Side chains at the interface of a minibinder and a DUF427 protein

A tryptophan on a beta strand offers its broad indole ring at one side of the binding site on the DUF427 domain-containing protein from Maritalea. The rest of the site combines strands, a short helix and several loops, and the binder facing it is a helical protein of 87 residues. All structures and binding effects described here are computed, and none has been tested by experiment.

Target sequence: MVETVNDLNVELALKGVAARPDQPQHFMRVQPVGAHVEIMIGEDQLIATDNAVWLQEVGKTLYPPVIYVPQDEVTVPLDRLDKTTHCPLKGDASYYAFRDDELGWAYENPFEFSNALKGYMAFWPNKVRVVITPQ

Starting binder sequence: MSVLDKVLEALEKVYGSREKIIEKIGEIGKPNEEFEKNAKAFLKMVFKSDLEDALLLAFAAMIKFGMGGKFKRLLEIAEKLEEEENQ

Predicted complex (target, then binder):
Amino acid sequence: MVETVNDLNVELALKGVAARPDQPQHFMRVQPVGAHVEIMIGEDQLIATDNAVWLQEVGKTLYPPVIYVPQDEVTVPLDRLDKTTHCPLKGDASYYAFRDDELGWAYENPFEFSNALKGYMAFWPNKVRVVITPQ
Amino acid sequence: MSVLDKVLEALEKVYGSREKIIEKIGEIGKPNEEFEKNAKAFLKMVFKSDLEDALLLAFAAMIKFGMGGKFKRLLEIAEKLEEEENQ
């Protein structure tokens, strides 16, 4: 008889946590969404993917989870802006516009301990509509 | 079982009752208005998208890093929102 393993496990949940070496209370974890994700602005579909990930980050506060998607699966033209910001956990963020409106960001060269974000980008939640379809 | 019940069961299996957890972990970083706003947004996403593992991580990490005030407050908000979501 095969017993179903408990779906929730504390040790597994903590596995793969990336923490700042100098302040481990500032940390993140990247994990697959495990579902189909579609992201739109109005009638324009920015991406439809099965390869989205959740970023969960805790720092000075508990941040809402952020969906990151493979940057190379985005189906609309985006323009890289001259804006750069710095996160001591993730590295430098590059910013992107859609039709002259800042839409989102990417950590194109993240710190080694945050390398799970390489190749992904995220969008400002108030500028897009996200639909997650459970599988 | 609800998302919250599943997460609490998993935590208590490892760390003991929530009362013992709160007593032991201290109070690094008291919650403020920004935490309140973000915790509500986080929990709404968790319940809407069944992100059980994300909620488990938040609690487990707060225990690991001694964030007792935030742990207690997140639990209080989660209980309130779960009650609202089930109505």

The binder's fourth helix runs across the site, placing Leu56 and Leu57 against the target's short helix and Phe65 against target Pro24, Gln25 and Phe27. Its third helix covers the target loop from Thr61 to Pro65 and reaches the tryptophan, Trp54, while its first helix meets target Leu8 and Val10. Each mutant is compared with the baseline, the best design so far.

The first mutant, L51F with A60I, is predicted to be harmless but no improvement, so the baseline stays. In a binder loop, Phe51 keeps the leucine's contact with target Trp54 and adds Gln31 and Pro65. In the fourth helix, Ile60 loses the alanine's contact with target Leu14. Gain and loss may cancel.

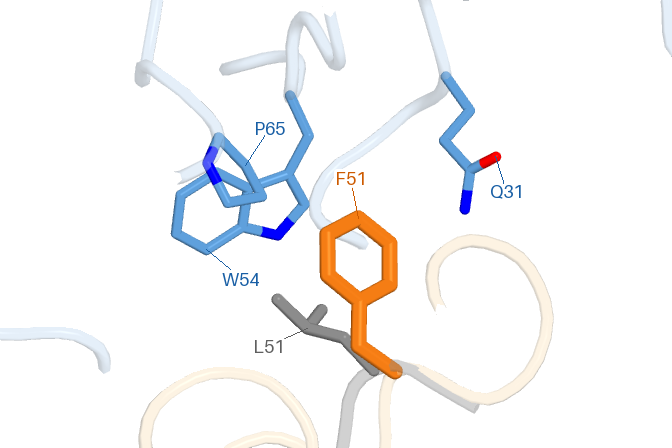
L51F beside target Gln31, Trp54 and Pro65, with the old side chain gray, the new one orange and target residues blue. Dashes in these pictures mark polar contacts in a single prediction; the discussion ignores those that don't recur across predictions.

The replacement D53N is predicted to improve binding, and it enters the baseline. Asp53, in the binder's fourth helix, forms a salt bridge with target Arg29 and a hydrogen bond to Gln31. The neutral asparagine only grazes these residues and Leu8. The contacts do not explain the gain, although an amide may cost less than a carboxylate to withdraw from water.

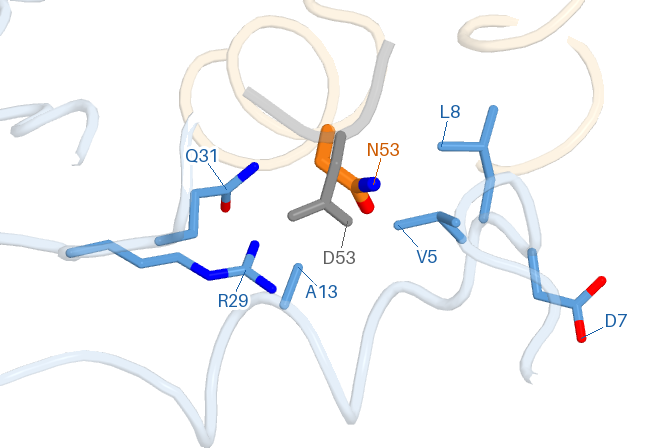
D53N among target Val5, Asp7, Leu8, Ala13, Arg29 and Gln31.

With F65H, computed binding goes down sharply. Phe65, at the end of the binder's fourth helix, lies against target Pro24, Gln25 and Phe27, whereas the mutant cannot be placed reliably on the target. Histidine's smaller, more polar ring probably covers the proline and phenylalanine less well.

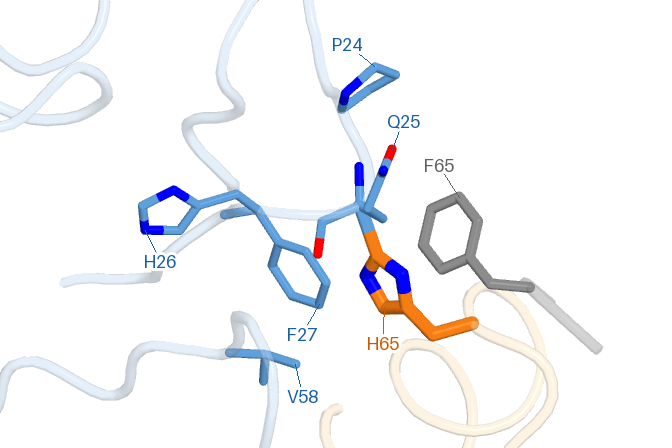
F65H with target Pro24, Gln25, His26, Phe27 and Val58.

At the same position, F65Y is predicted to be very harmful. Tyrosine retains the ring that meets target Pro24 and Phe27 and adds only a hydroxyl, yet no dependable complex emerges. This particular baseline may accommodate the hydroxyl poorly, but there are no new contacts from which to judge.

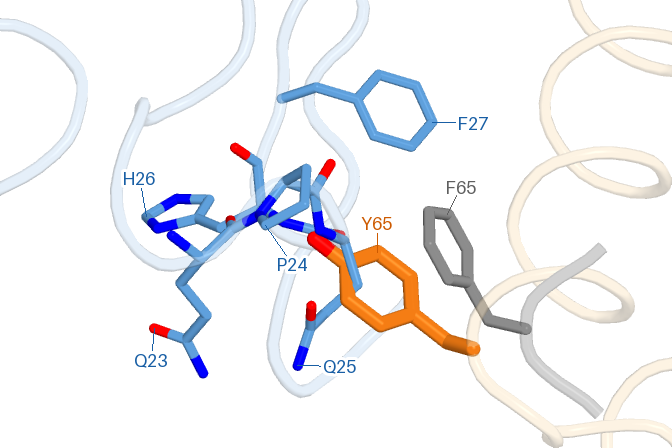
F65Y, laid onto the baseline pose, with target Gln23, Pro24, Gln25, His26 and Phe27.

The pair F35I and E52R is predicted to impair binding severely. In the baseline, Phe35 of the third helix rests on target Leu62, and Glu52 of the fourth on target Leu8. The mutant trades a flat ring for a shorter, branched side chain and reverses a charge. Its position on the target becomes uncertain, and either replacement could be responsible.

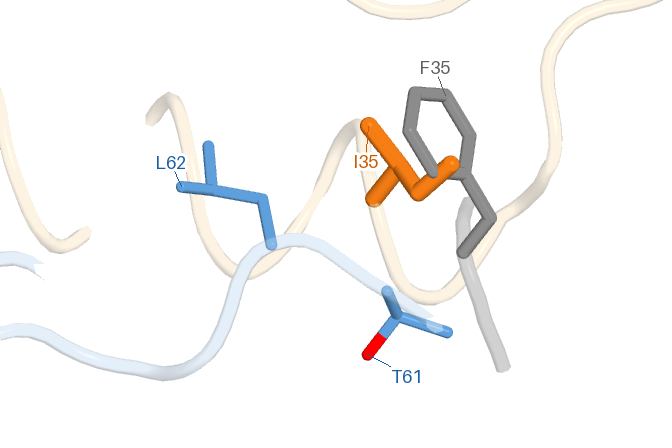
F35I next to target Thr61 and Leu62.

F35N alone also sends computed binding far down. A small polar amide replaces the ring that covers target Leu62, and the binder finds no convincing fit. This suggests that position 35 needs a substantial nonpolar surface to set against the leucine.

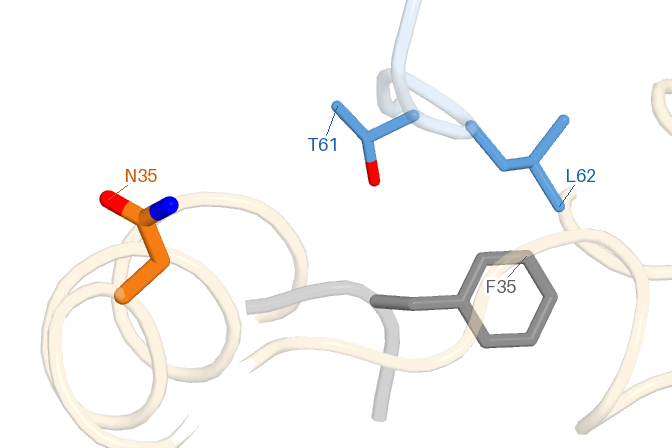
F35N, superimposed on the baseline pose, with target Thr61 and Leu62.

Together, V14K and E34N are predicted to be very harmful. Binder Val14, in the first helix, touches target Val10, and binder Glu34, in the third, lies against target Thr61. The mutant has no reliable bound arrangement. Lysine brings charge to a nonpolar contact and asparagine has less reach than glutamate, but their effects cannot be separated.

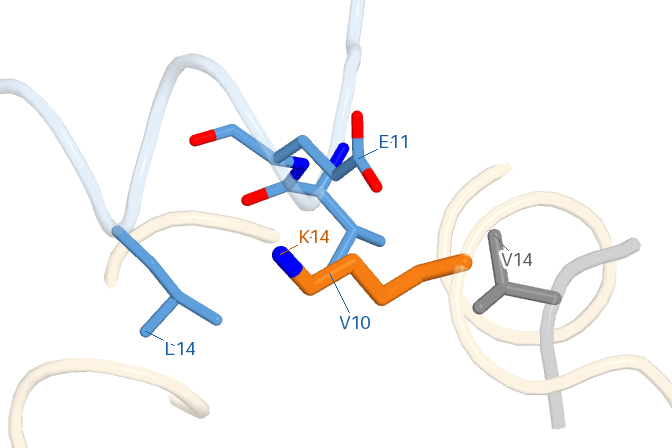
V14K, laid onto the baseline pose, with target Val10, Glu11 and Leu14.

The F65L mutant is predicted to impair binding greatly. Leucine preserves the nonpolar character of the side chain facing target Pro24, Gln25 and Phe27, yet the complex is poorly defined. Hydrophobicity alone seems insufficient here, and the breadth of a six-membered aromatic ring probably matters.

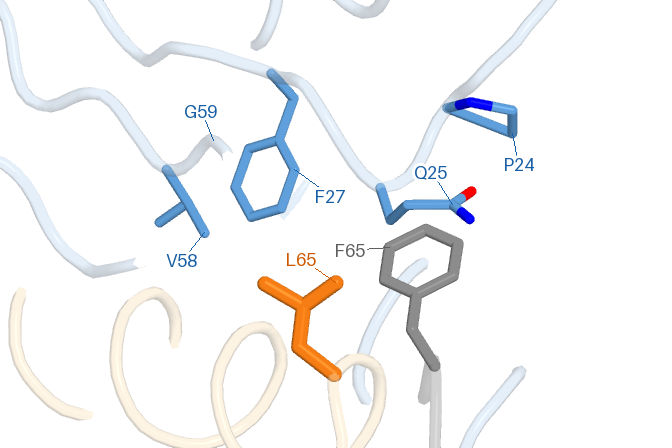
F65L with target Pro24, Gln25, Phe27, Val58 and Gly59.

When F42I accompanies F65L, computed binding again falls steeply. Phe42, in the binder's third helix, spans target Leu62, Pro64 and Pro65, so this mutant removes rings from two parts of the interface and cannot be placed with confidence. Because F65L is already so costly alone, the result says little about position 42.

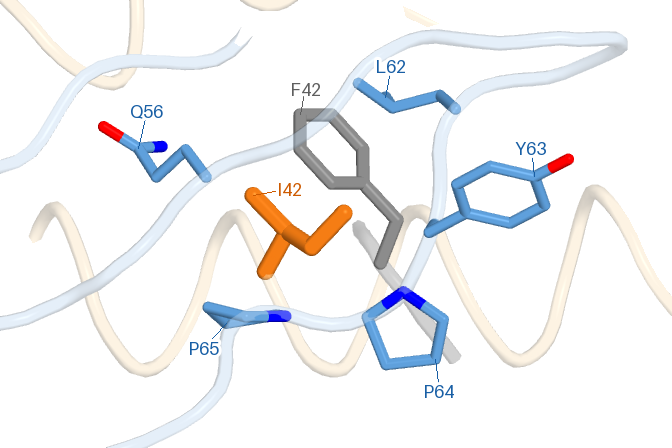
F42I with target Gln56, Leu62, Tyr63, Pro64 and Pro65.

A41E is predicted to be helpful and joins D53N in the baseline. Ala41, in the binder's third helix, touches target Pro64, while the glutamate has no lasting partner on the target. Elsewhere, binder Asn38 gains a hydrogen bond to the backbone of target Leu62, binder Phe65 gains a backbone hydrogen bond to target Gln25, and binder Met67 meets target Phe27. Binder Met45 and Leu51 lose contact with target Trp54. The benefit appears indirect, perhaps arising from a small change in how the helices sit.

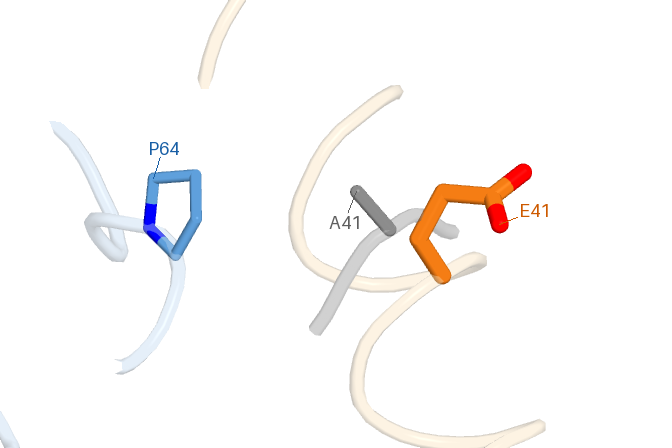
A41E beside target Pro64.

With E52W, computed binding drops a long way. The new tryptophan in the fourth helix touches target Leu8, as the glutamate does, and finds no further partner. Meanwhile, hydrogen bonds from binder Glu34, Asn38 and Phe65 to target Thr61, Leu62 and Gln25, respectively, disappear. The bulky ring may disturb alignment across the interface.

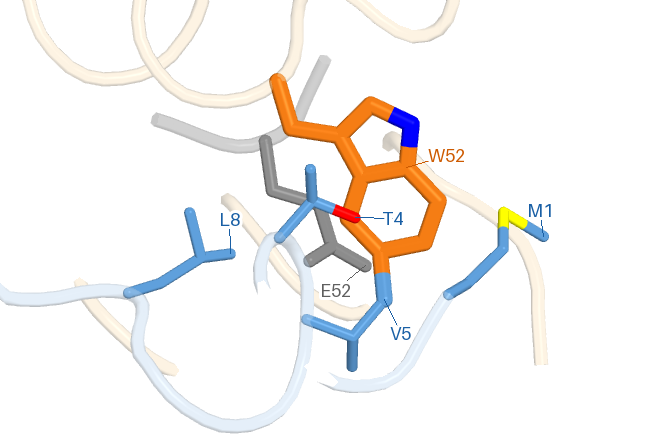
E52W with target Met1, Thr4, Val5 and Leu8.

The combination of M45W and F65Y is predicted to improve binding greatly, and both are carried forward. Where Met45 has no steady contact, Trp45 reaches from the binder's third helix to target Trp54 and Pro65, whose rings suit a broad indole. Binder Ala54 also comes to rest on target Trp54. Binder Tyr65 keeps the phenylalanine's current contacts with target Ala19, Pro24, Gln25 and Phe27, including the backbone hydrogen bond, but loses Val17. The new packing and the earlier result for F65Y point toward Trp45 as the source of the gain, but M45W is never tested alone, and the baseline has since acquired Glu41.

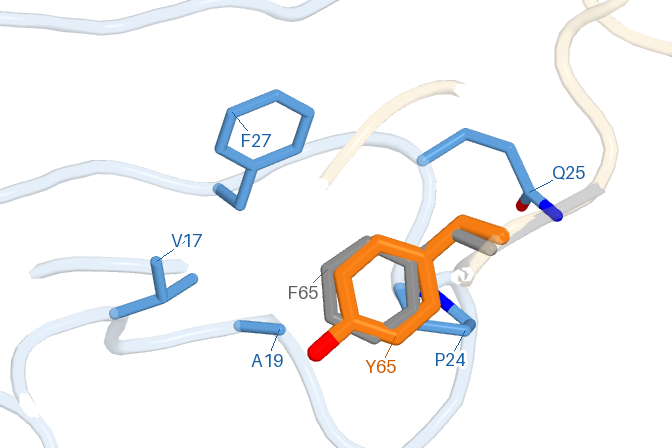
F65Y with target Val17, Ala19, Pro24, Gln25 and Phe27.

I28K with A54V is predicted to be very harmful. Ile28, in a binder loop, leans on target Gln25, a contact that lysine does not maintain. In the fourth helix, Val54 retains the backbone hydrogen bond to target Gln56 but loses the alanine's packing against Trp54. Binder Leu74 also leaves target Leu62. The lost loop contact, crowding by valine, or both may be the cause.

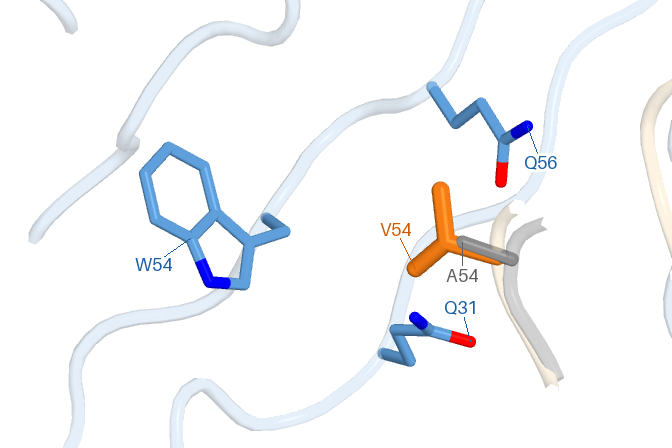
A54V with target Gln31, Trp54 and Gln56.

Computed binding goes down for the mutant carrying L56R and M67W. Binder Leu56 fits against target Leu8, Asn9, Val10 and Ala13, whereas arginine merely brushes Ala13. In the loop after the fourth helix, Trp67 keeps the methionine's contact with target Gln25 but exchanges Phe27 for Val58. The binder shifts, gaining contacts at target Pro64 and Pro65 and losing others at Val10, Gln25 and Thr61. A charge probably suits the leucine's largely nonpolar patch poorly, although neither replacement is isolated.

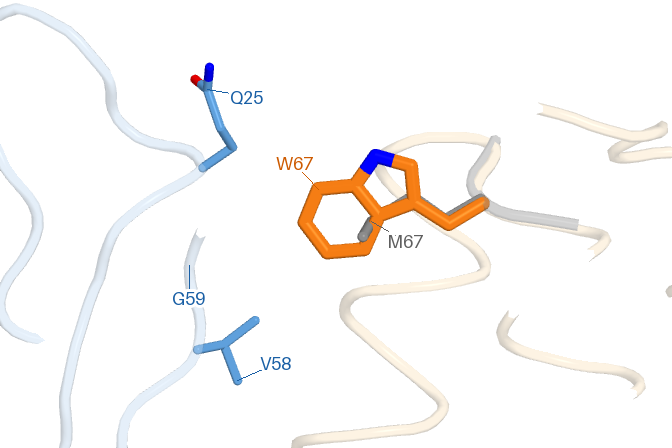
M67W, with the old binder laid onto the new pose, beside target Gln25, Val58 and Gly59.

W45S is predicted to impair binding severely. Serine is too short to replace the indole lying against target Trp54 and Pro65, and the binder no longer has a well-defined position. This single replacement supports the inference that the baseline depends on a large side chain at position 45.

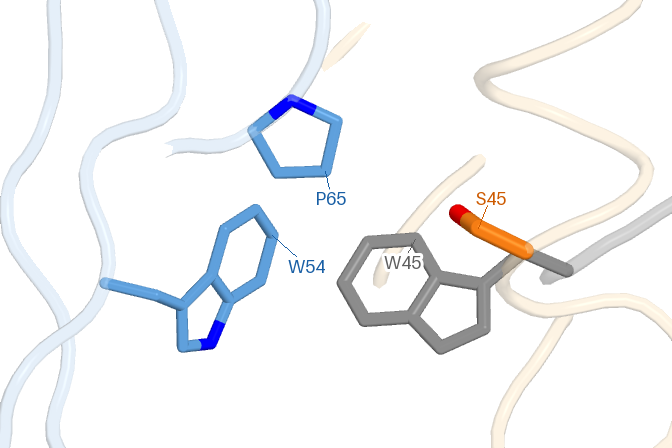
W45S, superimposed on the baseline pose, with target Trp54 and Pro65.

With V7T, computed binding goes down sharply. Valine and threonine are similar in shape, and at this position in the first helix each only skims target Leu8. Farther away, binder Phe42 gains contacts with target Gln56 and Pro65, while binder Ala54 loses target Trp54. These changes do not readily explain so large a fall. The hydroxyl may instead unsettle the binder's own packing.

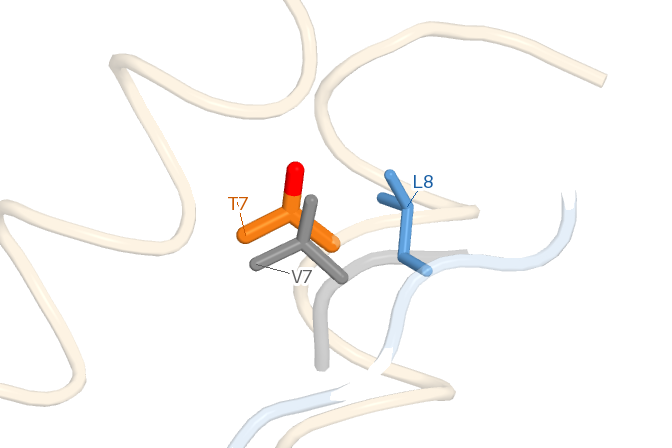
V7T beside target Leu8.

The best design overall carries A41E, M45W, D53N and F65Y. It is predicted to bind far better than the starting design, and its interface is modelled with confidence.

Final binder sequence: MSVLDKVLEALEKVYGSREKIIEKIGEIGKPNEEFEKNAKEFLKWVFKSDLENALLLAFAAMIKYGMGGKFKRLLEIAEKLEEEENQ

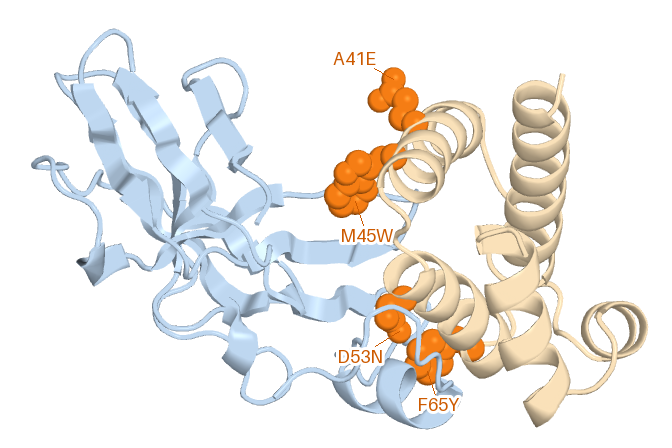
The final complex, with the target pale blue, the binder pale orange and the side chains changed by A41E, M45W, D53N and F65Y as orange spheres.

For this target, the predictions favor aromatic side chains on three patches: tryptophan at binder position 45 against target Trp54 and Pro65, phenylalanine at 35 against target Thr61 and Leu62, and a six-membered ring at 65 against target Pro24, Gln25 and Phe27. Phenylalanine serves at 65, while tyrosine is favored only in the company of Glu41 and Trp45. Binder Leu56 covers the target surface around Leu8 and Val10, and binder Asn38, Ala54 and Lys70 supply hydrogen bonds. Asparagine is preferred to aspartate at 53, where it ultimately bonds to the backbone of target Val5, and glutamate is preferred to alanine at 41.

The predictions disfavor small polar side chains at binder positions 35 and 45, histidine or leucine at 65, tryptophan at 52 and threonine at 7. Less certainly, since the evidence comes from paired replacements, they also argue against positive charges at the nonpolar positions 14, 28 and 56 and against added bulk at 54.